# Reshaping an antibody interface on a DUF4369 protein

The target is a DUF4369 domain-containing protein from a Bacteroidales bacterium, and the sequence used may represent one domain of it.

Target sequence: MKTLYFVFLSAIMISCSNNPKGSVRVQTQSKVYKIVDEVYSLKKLNGNDPNERYDVDKTIKIDTGLYILRVPFHAKAGIFYNDGAIEDTILIKKDKRINVFLVGGDLAGMFASDPKLEIEE

The binder is an antibody Fv, starting from: VH: QVQLLESGGGLVQPGRSLRLSCAASGFTLDGYDMHWVRQPPGKGLEWVSGSNASGTRTVYADSVKGRFTISRDSAKNSLHLQMNSLRVEDTALYYCAKAQLVLNSSGDIDGYLDIWGQGTMVTVSS VL: AIRMTQSPSSLSASVGDRVTITCRASQSTGSGVNWYQQKPGKAPNLLIYADDKLYSGVPSRFSGSGSGTDFTLTISSLQPEDFATYYCQQDSYEGLTFGGGTKVEIK

Structure prediction before any mutation:
Amino acid sequence: MKTLYFVFLSAIMISCSNNPKGSVRVQTQSKVYKIVDEVYSLKKLNGNDPNERYDVDKTIKIDTGLYILRVPFHAKAGIFYNDGAIEDTILIKKDKRINVFLVGGDLAGMFASDPKLEIEE
Amino acid sequence: QVQLLESGGGLVQPGRSLRLSCAASGFTLDGYDMHWVRQPPGKGLEWVSGSNASGTRTVYADSVKGRFTISRDSAKNSLHLQMNSLRVEDTALYYCAKAQLVLNSSGDIDGYLDIWGQGTMVTVSS
Amino acid sequence: AIRMTQSPSSLSASVGDRVTITCRASQSTGSGVNWYQQKPGKAPNLLIYADDKLYSGVPSRFSGSGSGTDFTLTISSLQPEDFATYYCQQDSYEGLTFGGGTKVEIK
Repeated sequence: MKTLYFVFLSAIMISCSNNPKGSVRVQTQSKVYKIVDEVYSLKKLNGNDPNERYDVDKTIKIDTGLYILRVPFHAKAGIFYNDGAIEDTILIKKDKRINVFLVGGDLAGMFASDPKLEIEE
Repeated sequence: QVQLLESGGGLVQPGRSLRLSCAASGFTLDGYDMHWVRQPPGKGLEWVSGSNASGTRTVYADSVKGRFTISRDSAKNSLHLQMNSLRVEDTALYYCAKAQLVLNSSGDIDGYLDIWGQGTMVTVSS
Repeated sequence: AIRMTQSPSSLSASVGDRVTITCRASQSTGSGVNWYQQKPGKAPNLLIYADDKLYSGVPSRFSGSGSGTDFTLTISSLQPEDFATYYCQQDSYEGLTFGGGTKVEIK
């Protein structure tokens, strides 16, 4: 009897979420630059939440708010490497999708342009 | 006709400086990775330095770091190697070489040296 | 840093022989291996790039193979103009690395 009540209360309390949500998708559009481990991160500004890691090429749903987006990148062409991360602030709005693209570089001219994020709403 | 022509070699004393030039003809240097490769007399090939296509990145062999500077002159279509604090072990024939890029089967981008100059001889001796 | 160990350091062969030169990288990088030929008093010439791709104008008797850390240049039927020194080369984070060379001489 006590175990049954605990299980039911836990199930009820876990299932409720009414926070407004938006969505994010992060992908590469570079022939040269790749996202390291195909993973990026979001950290909500002024929150206590940990920095969360997400897979590229998937649309995720996340609470509205202001986030620091971090996209780690790697490129290699011949002996030249460019490794790093781009950080940008994004605003997640209710029922809006943000598409983020890692761009830069060109096979004709290795590292012809710097890596950057293009953000579309 | 695609060519690279090195110049500026000579006999110098240890501790002195020398500036090598590599004139490109038949193609525009900018847009290709460029390298200096040296060969001591009777020995094998040793890479010295590289400059990426845009000239924004340079890399040096450990044996020359802090002493040699690779650079480009886009107006003259030329590559340069400033060699400071020369040592006897820098004695070599210095080649200029153009890299070409190719996508390999692993999805990475490899380079290869398709055009070489004739070389310019640097002798460092007391 | 990648080290390229090339063997043998020299060999003697006759016209018409099949010649095999090997190159071992100290670690696998996924980068292709390039092969160059150098005759005395001349600059190196590219033969093979990206392990097994024949450069334009190079005779089909030259072939490359290998993967990981072990790479091979083969000359299927040695010709008089093939007596030269051969170098393997690979890219790394620290620049280009050449093997020590293999001198192919007339027997």

The site centres on the target's stretch from Lys76 to Asn82, flanked by Val32, Lys34, Leu107 and Met110. Heavy- and light-chain residues carry the prefixes H: and L:, target residues carry none, and numbering is sequential along each chain. All structures and effects of edits come from computational prediction, not measurement. Each round edits the parent, the best design so far.

## Round 1: H:G50P/H:I109V

H:Gly50, in CDR-H2, grazes Phe80. H:Ile109, in CDR-H3, packs against Val32, Ala77 and Leu107 and shares a backbone hydrogen bond with Gly78. Modelling the pair suggests poorer binding, and no reliable pose emerges. Proline may strain the backbone, while valine offers less hydrophobic surface.

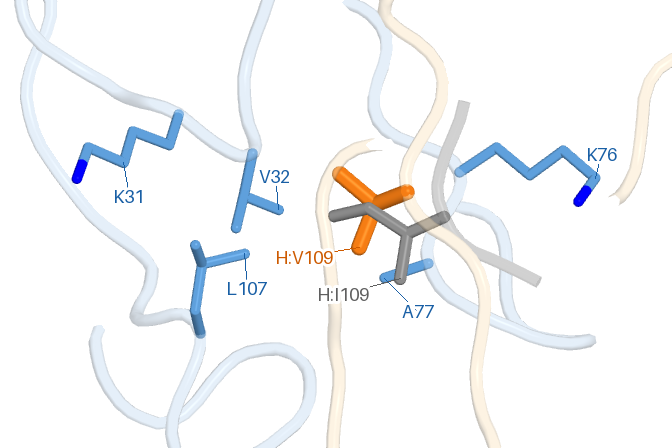
H:I109V beside Val32, Ala77 and Leu107, with the old side chain gray, the new one orange and target residues blue. The close-ups each come from a single predicted structure, whose polar contacts are dashed; a bond that most other predictions lack is treated as absent in the text.

## Round 2: H:G50F/H:A53S

H:Gly50 lies at the edge of Phe80, and H:Ala53, also in CDR-H2, brushes Met110. With both replaced, the predicted grip loosens. The binder cannot be placed confidently, though a ring may be too large for the glycine's space.

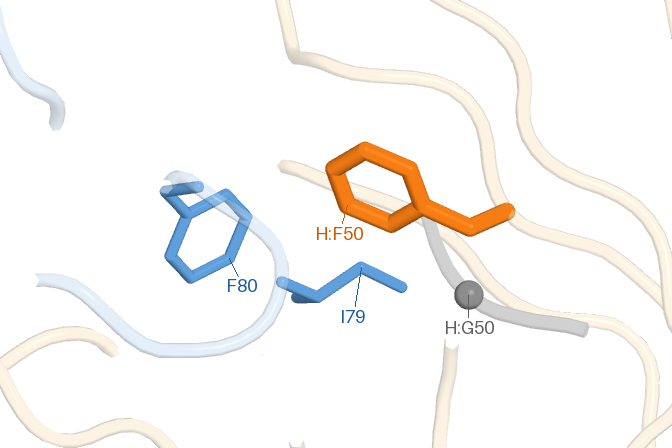
H:G50F beside Ile79 and Phe80.

## Round 3: H:G31N

H:Gly31, in CDR-H1, makes only glancing contact with Ala108. The variant is expected to bind about as tightly as the parent, which is retained. Asparagine is just as peripheral, apparently finding no partner for its amide.

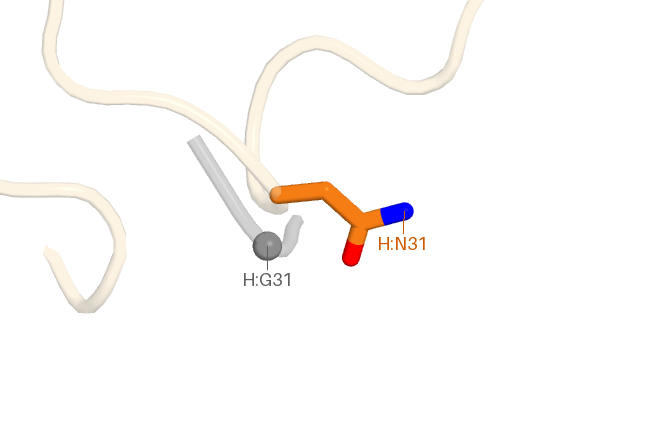
H:G31N, with no target residue close enough to be drawn.

## Round 4: H:G50L/H:A53Y

The two small residues skirting Phe80 and Met110 both give way to bulky ones. The prediction points to far poorer binding, with no dependable pose. Crowding is plausible at either position.

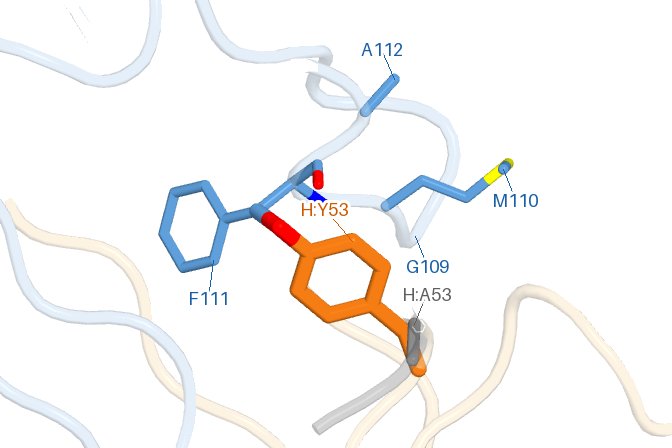
H:A53Y beside the target's Gly109 to Ala112.

## Round 5: H:G50P/L:L96F

Proline again replaces the glycine near Phe80, while L:Leu96, in CDR-L3, rests against Ile79. The modelled hold weakens, and the pose is uncertain. Either the constrained backbone or the larger ring could disturb the fit around these two target residues.

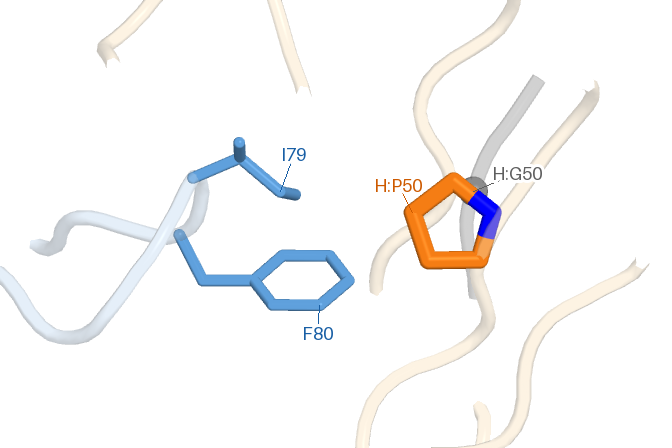
H:G50P beside Ile79 and Phe80.

## Round 6: H:D33P/L:D91L

H:Asp33, in CDR-H1, lies against Phe80, and L:Asp91, in CDR-L3, against Gly78 and Ile79. This variant is predicted to bind far less tightly, and its placement is unresolved. Losing two carboxylates near a lysine-bearing site may be costly, as may introducing proline.

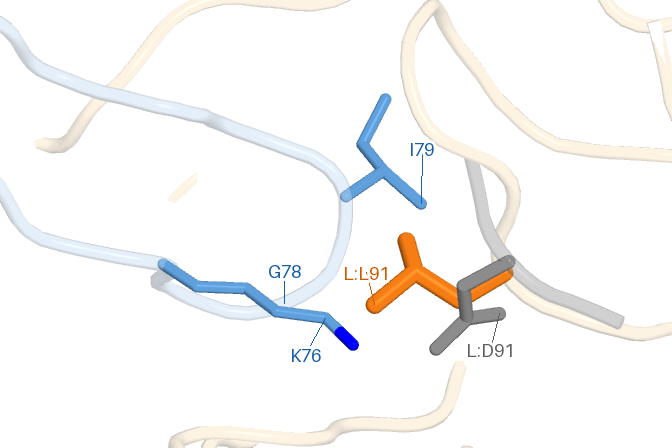
L:D91L beside Lys76, Gly78 and Ile79.

## Round 7: L:D91F/L:Y93L

L:Asp91 meets Gly78 and Ile79, and nearby L:Tyr93 packs against Tyr81. The calculation suggests poorer binding and yields no trustworthy pose. Both variants with a hydrophobic residue at L:91 have now lost ground, hinting that the acid matters, although neither isolates it.

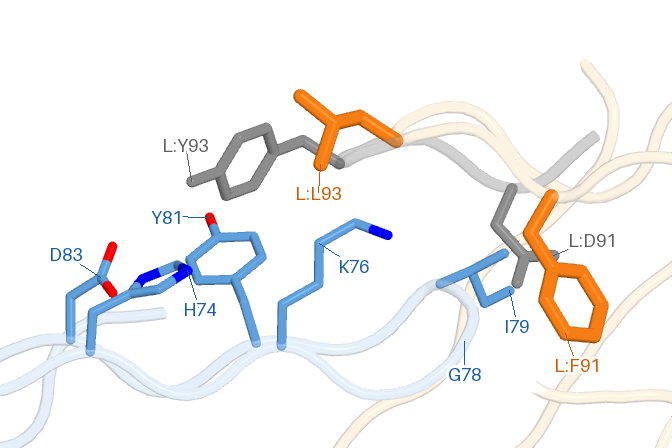
L:D91F/L:Y93L beside Lys76, Gly78, Ile79 and Tyr81.

## Round 8: H:D108E

H:Asp108, in CDR-H3, forms a salt bridge with Lys34. Lengthening it leaves the predicted grip about as it was, and the parent stays. Glutamate loses the bridge and only skims Lys76, so this particular ion pair seems dispensable.

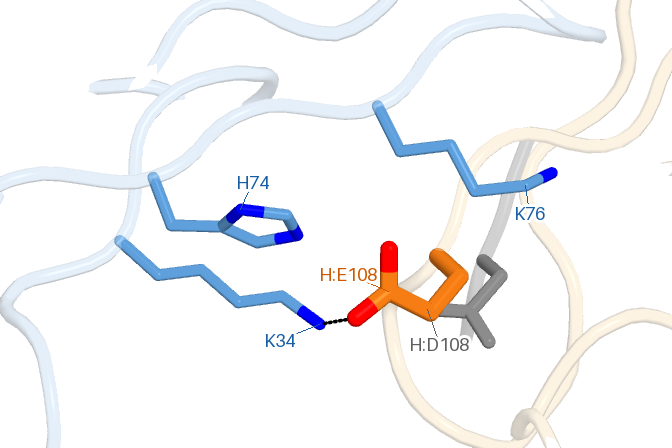
H:D108E beside Lys34, His74 and Lys76.

## Round 9: H:N52D/L:Y93I

H:Asn52, in CDR-H2, contacts Phe80, and L:Tyr93 contacts Tyr81. The variant is expected to bind much like the parent and is not adopted. The similarly shaped aspartate still meets Phe80, whereas isoleucine makes no steady contact. Unless the edits offset each other, the tyrosine's packing contributes little.

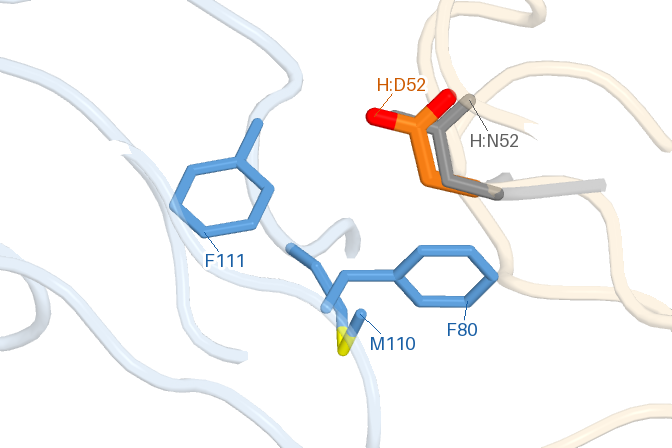
H:N52D beside Phe80, Met110 and Phe111.

## Round 10: H:G50E/L:Y93L

These edits replace the glycine bordering Phe80 and the tyrosine against Tyr81. Modelling indicates far poorer binding, without a credible pose. Since the similar isoleucine was tolerated at L:93, suspicion falls on glutamate, which could bury a charge in a cramped, hydrophobic spot.

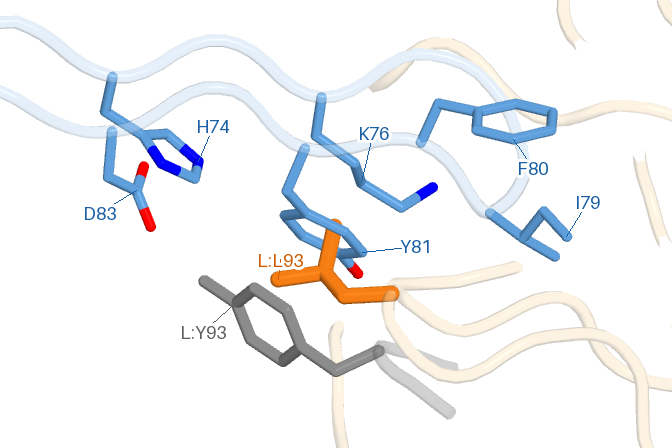
L:Y93L, laid onto the parent's pose, beside Ile79, Tyr81 and Asp83.

## Round 11: H:V59A

H:Val59, in CDR-H2, packs against Ile79 and Phe80. Trimming it tightens the predicted grip, and the variant becomes the parent.

Alanine touches both residues only lightly. The H:Asp33 contact with Phe80 and the H:Arg57 hydrogen bond to Asn82 disappear, but Lys76 gains a salt bridge with L:Asp91, packing from H:Asp108 and a backbone hydrogen bond with H:Ile109. The smaller side chain probably lets the Fv settle differently, engaging this lysine more fully.

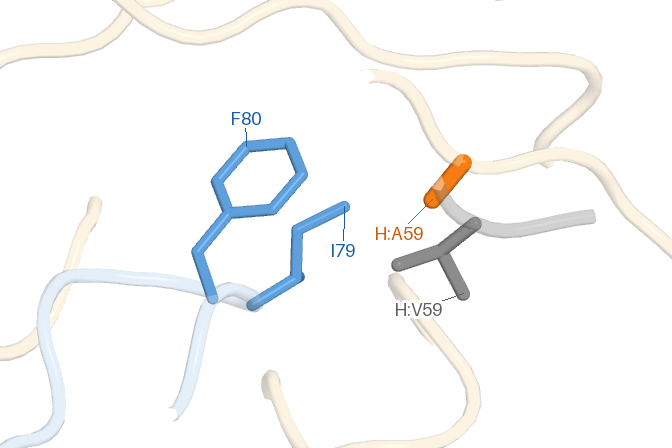
H:V59A beside Ile79 and Phe80.

## Round 12: H:S106D/L:Y93D

H:Ser106, in CDR-H3, hydrogen-bonds through its backbone to Lys34, and L:Tyr93 still lies against Tyr81. The variant is predicted to bind less tightly. H:Asp106 loses the hydrogen bond, while L:Asp93 keeps the Tyr81 contact. The lost bond may be responsible, or repulsion between L:Asp93 and the target's nearby Asp83.

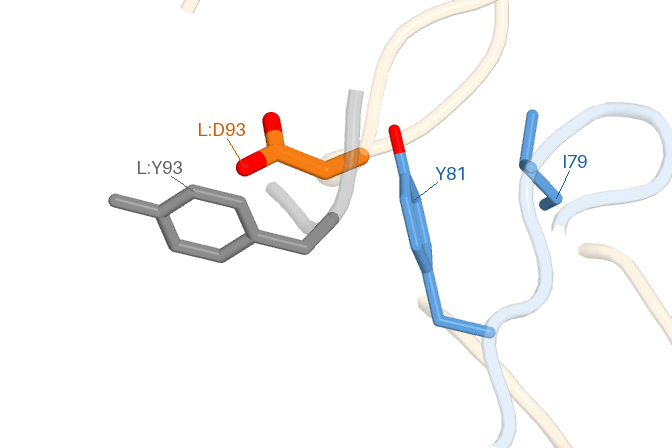
L:Y93D beside Ile79 and Tyr81.

## Round 13: H:R57N/L:S31D

H:Arg57, in CDR-H2, spans Phe80 and Phe111 and hydrogen-bonds to the Tyr81 backbone. L:Ser31, in CDR-L1, hydrogen-bonds to Lys76. The computed result is poorer binding.

Asparagine retains only Phe80. L:Asp31 forms a salt bridge with Lys76, but that lysine loses its packing with H:Asp108 and its backbone bond with H:Ile109. These losses apparently outweigh the new bridge and the regained contacts of H:Asp33 with Phe80 and H:Ile109 with Val32.

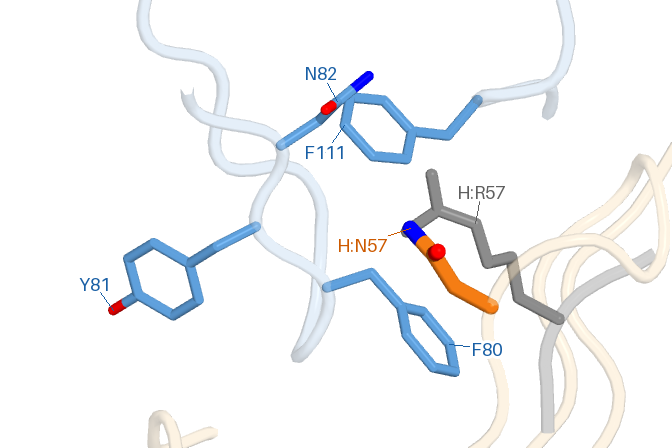
H:R57N beside Phe80, Tyr81, Asn82 and Phe111.

## Round 14: H:S51Y/L:Y93R

H:Ser51, in CDR-H2, is marginal to Phe80, and L:Tyr93 leans on Tyr81. The modelled grip tightens, and both edits pass into the new parent.

Arginine keeps the Tyr81 packing and adds a salt bridge to Asp83. H:Tyr51 remains marginal, but H:Ser54 now hydrogen-bonds to the Met110 backbone and meets Ala112, and H:Asp33 returns to Phe80. Charge complementarity at L:93 would fit the loss seen with aspartate, though the tyrosine could also help by repositioning CDR-H2.

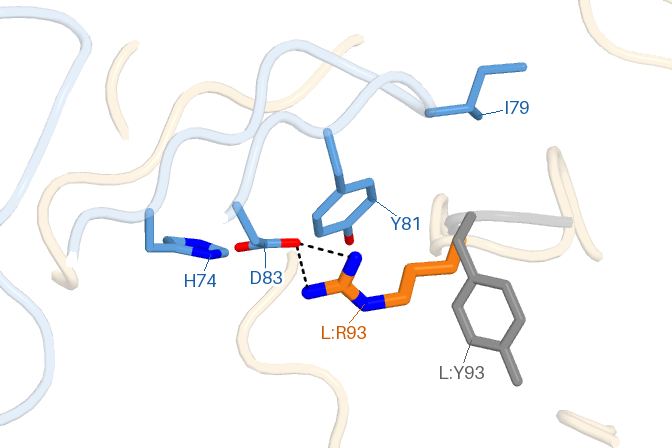
L:Y93R beside Tyr81 and Asp83.

## Round 15: L:G95S

L:Gly95, in CDR-L3, just reaches Ile79. The variant is expected to bind about as tightly as the parent and is set aside. Serine's contact is equally faint. L:Glu94 gains a backbone hydrogen bond with Ile79 while L:Asp91 loses its bridge to Lys76, changes that may cancel.

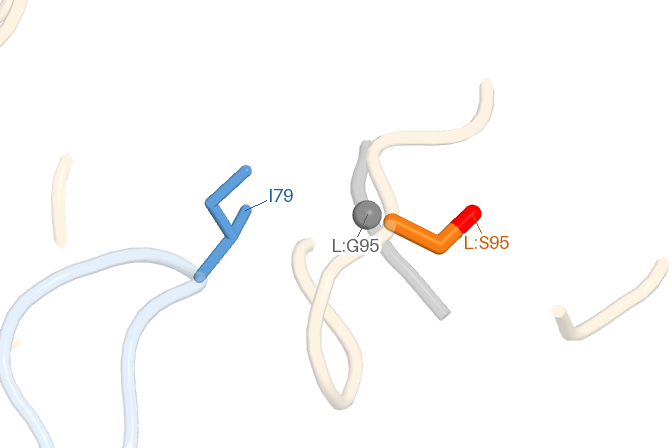
L:G95S beside Ile79.

## Round 16: H:L101Y

H:Leu101, in CDR-H3, packs against Ala77 and Met110. Modelling suggests essentially unchanged binding, so leucine stays. Tyrosine meets the same two residues, implying room for a ring but no evident reward.

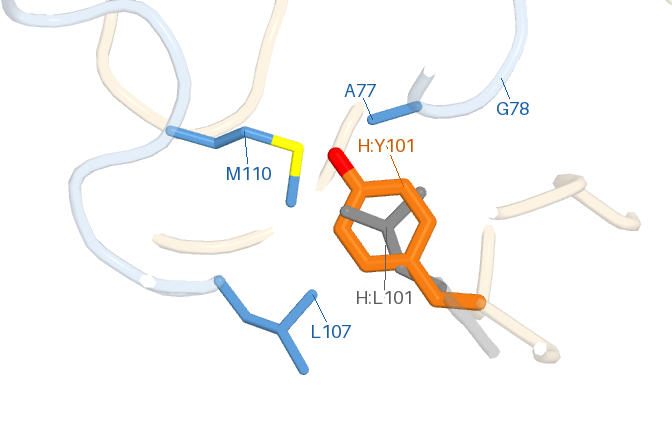
H:L101Y beside Ala77, Leu107 and Met110.

## Round 17: H:T56M/H:I109F

H:Thr56, in CDR-H2, brushes Met110 and Phe111. H:Ile109 packs against Ala77, Leu107 and Met110, with backbone hydrogen bonds to Lys76 and Gly78. The predicted hold strengthens, and both edits are kept.

Methionine packs against Ala112, and H:Asn52 gains a hydrogen bond to the Met110 backbone. Phenylalanine gives up Met110 but preserves the other contacts. Larger nonpolar side chains may fill these surfaces better, although their contributions cannot be separated.

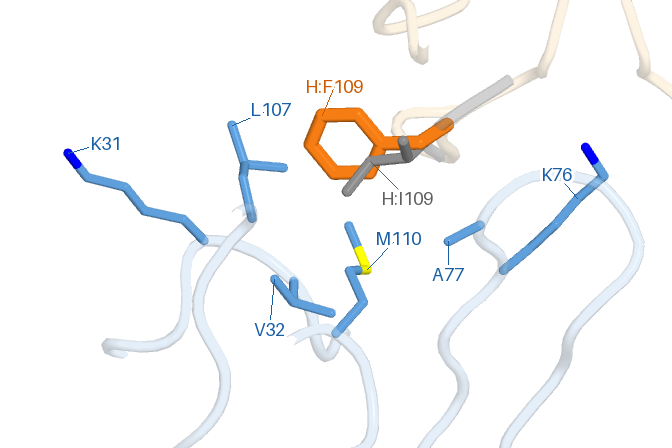
H:I109F beside Lys76, Ala77, Leu107 and Met110.

## What the target wants from a binder

The best design combines H:S51Y/H:T56M/H:V59A/H:I109F/L:Y93R. It is predicted to bind far better than the starting Fv, with a moderately confident interface.

Final sequence: VH: QVQLLESGGGLVQPGRSLRLSCAASGFTLDGYDMHWVRQPPGKGLEWVSGYNASGMRTAYADSVKGRFTISRDSAKNSLHLQMNSLRVEDTALYYCAKAQLVLNSSGDFDGYLDIWGQGTMVTVSS VL: AIRMTQSPSSLSASVGDRVTITCRASQSTGSGVNWYQQKPGKAPNLLIYADDKLYSGVPSRFSGSGSGTDFTLTISSLQPEDFATYYCQQDSREGLTFGGGTKVEIK

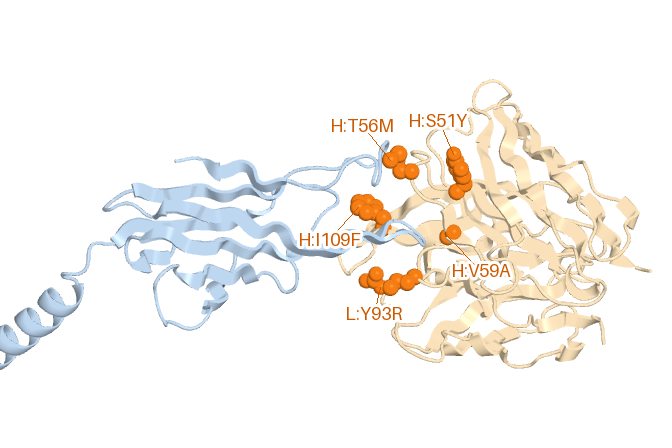
The final complex, with the target pale blue, the binder pale orange and side chains that differ from the start as orange spheres.

The predictions favor a close fit around Ile79 and Phe80. H:His35, H:Trp47 and L:Leu96 surround the isoleucine, while H:Asp33, H:Asn52 and the long H:Arg57 meet the phenylalanine. A small side chain suits H:59, where alanine is the only gain traced to a single edit.

They also favor polar partners for Lys76, supplied by L:Asp91, H:Asp110 and L:Ser31, and a long, positive side chain at L:93 that reaches across Tyr81 to Asp83. A large hydrophobic residue at H:109 covers Ala77 and Leu107 while its backbone pairs with Lys76 and Gly78. On the flank, H:Asn52 and H:Ser54 bond to the Met110 backbone, and nonpolar H:Met56 covers Ala112.

The predictions disfavor replacing H:Gly50, making L:91 hydrophobic, shortening H:Arg57 and placing an acid at L:93, though all of this evidence comes from paired edits. An added salt bridge does not ensure better predicted binding when packing and backbone hydrogen bonds are lost alongside it.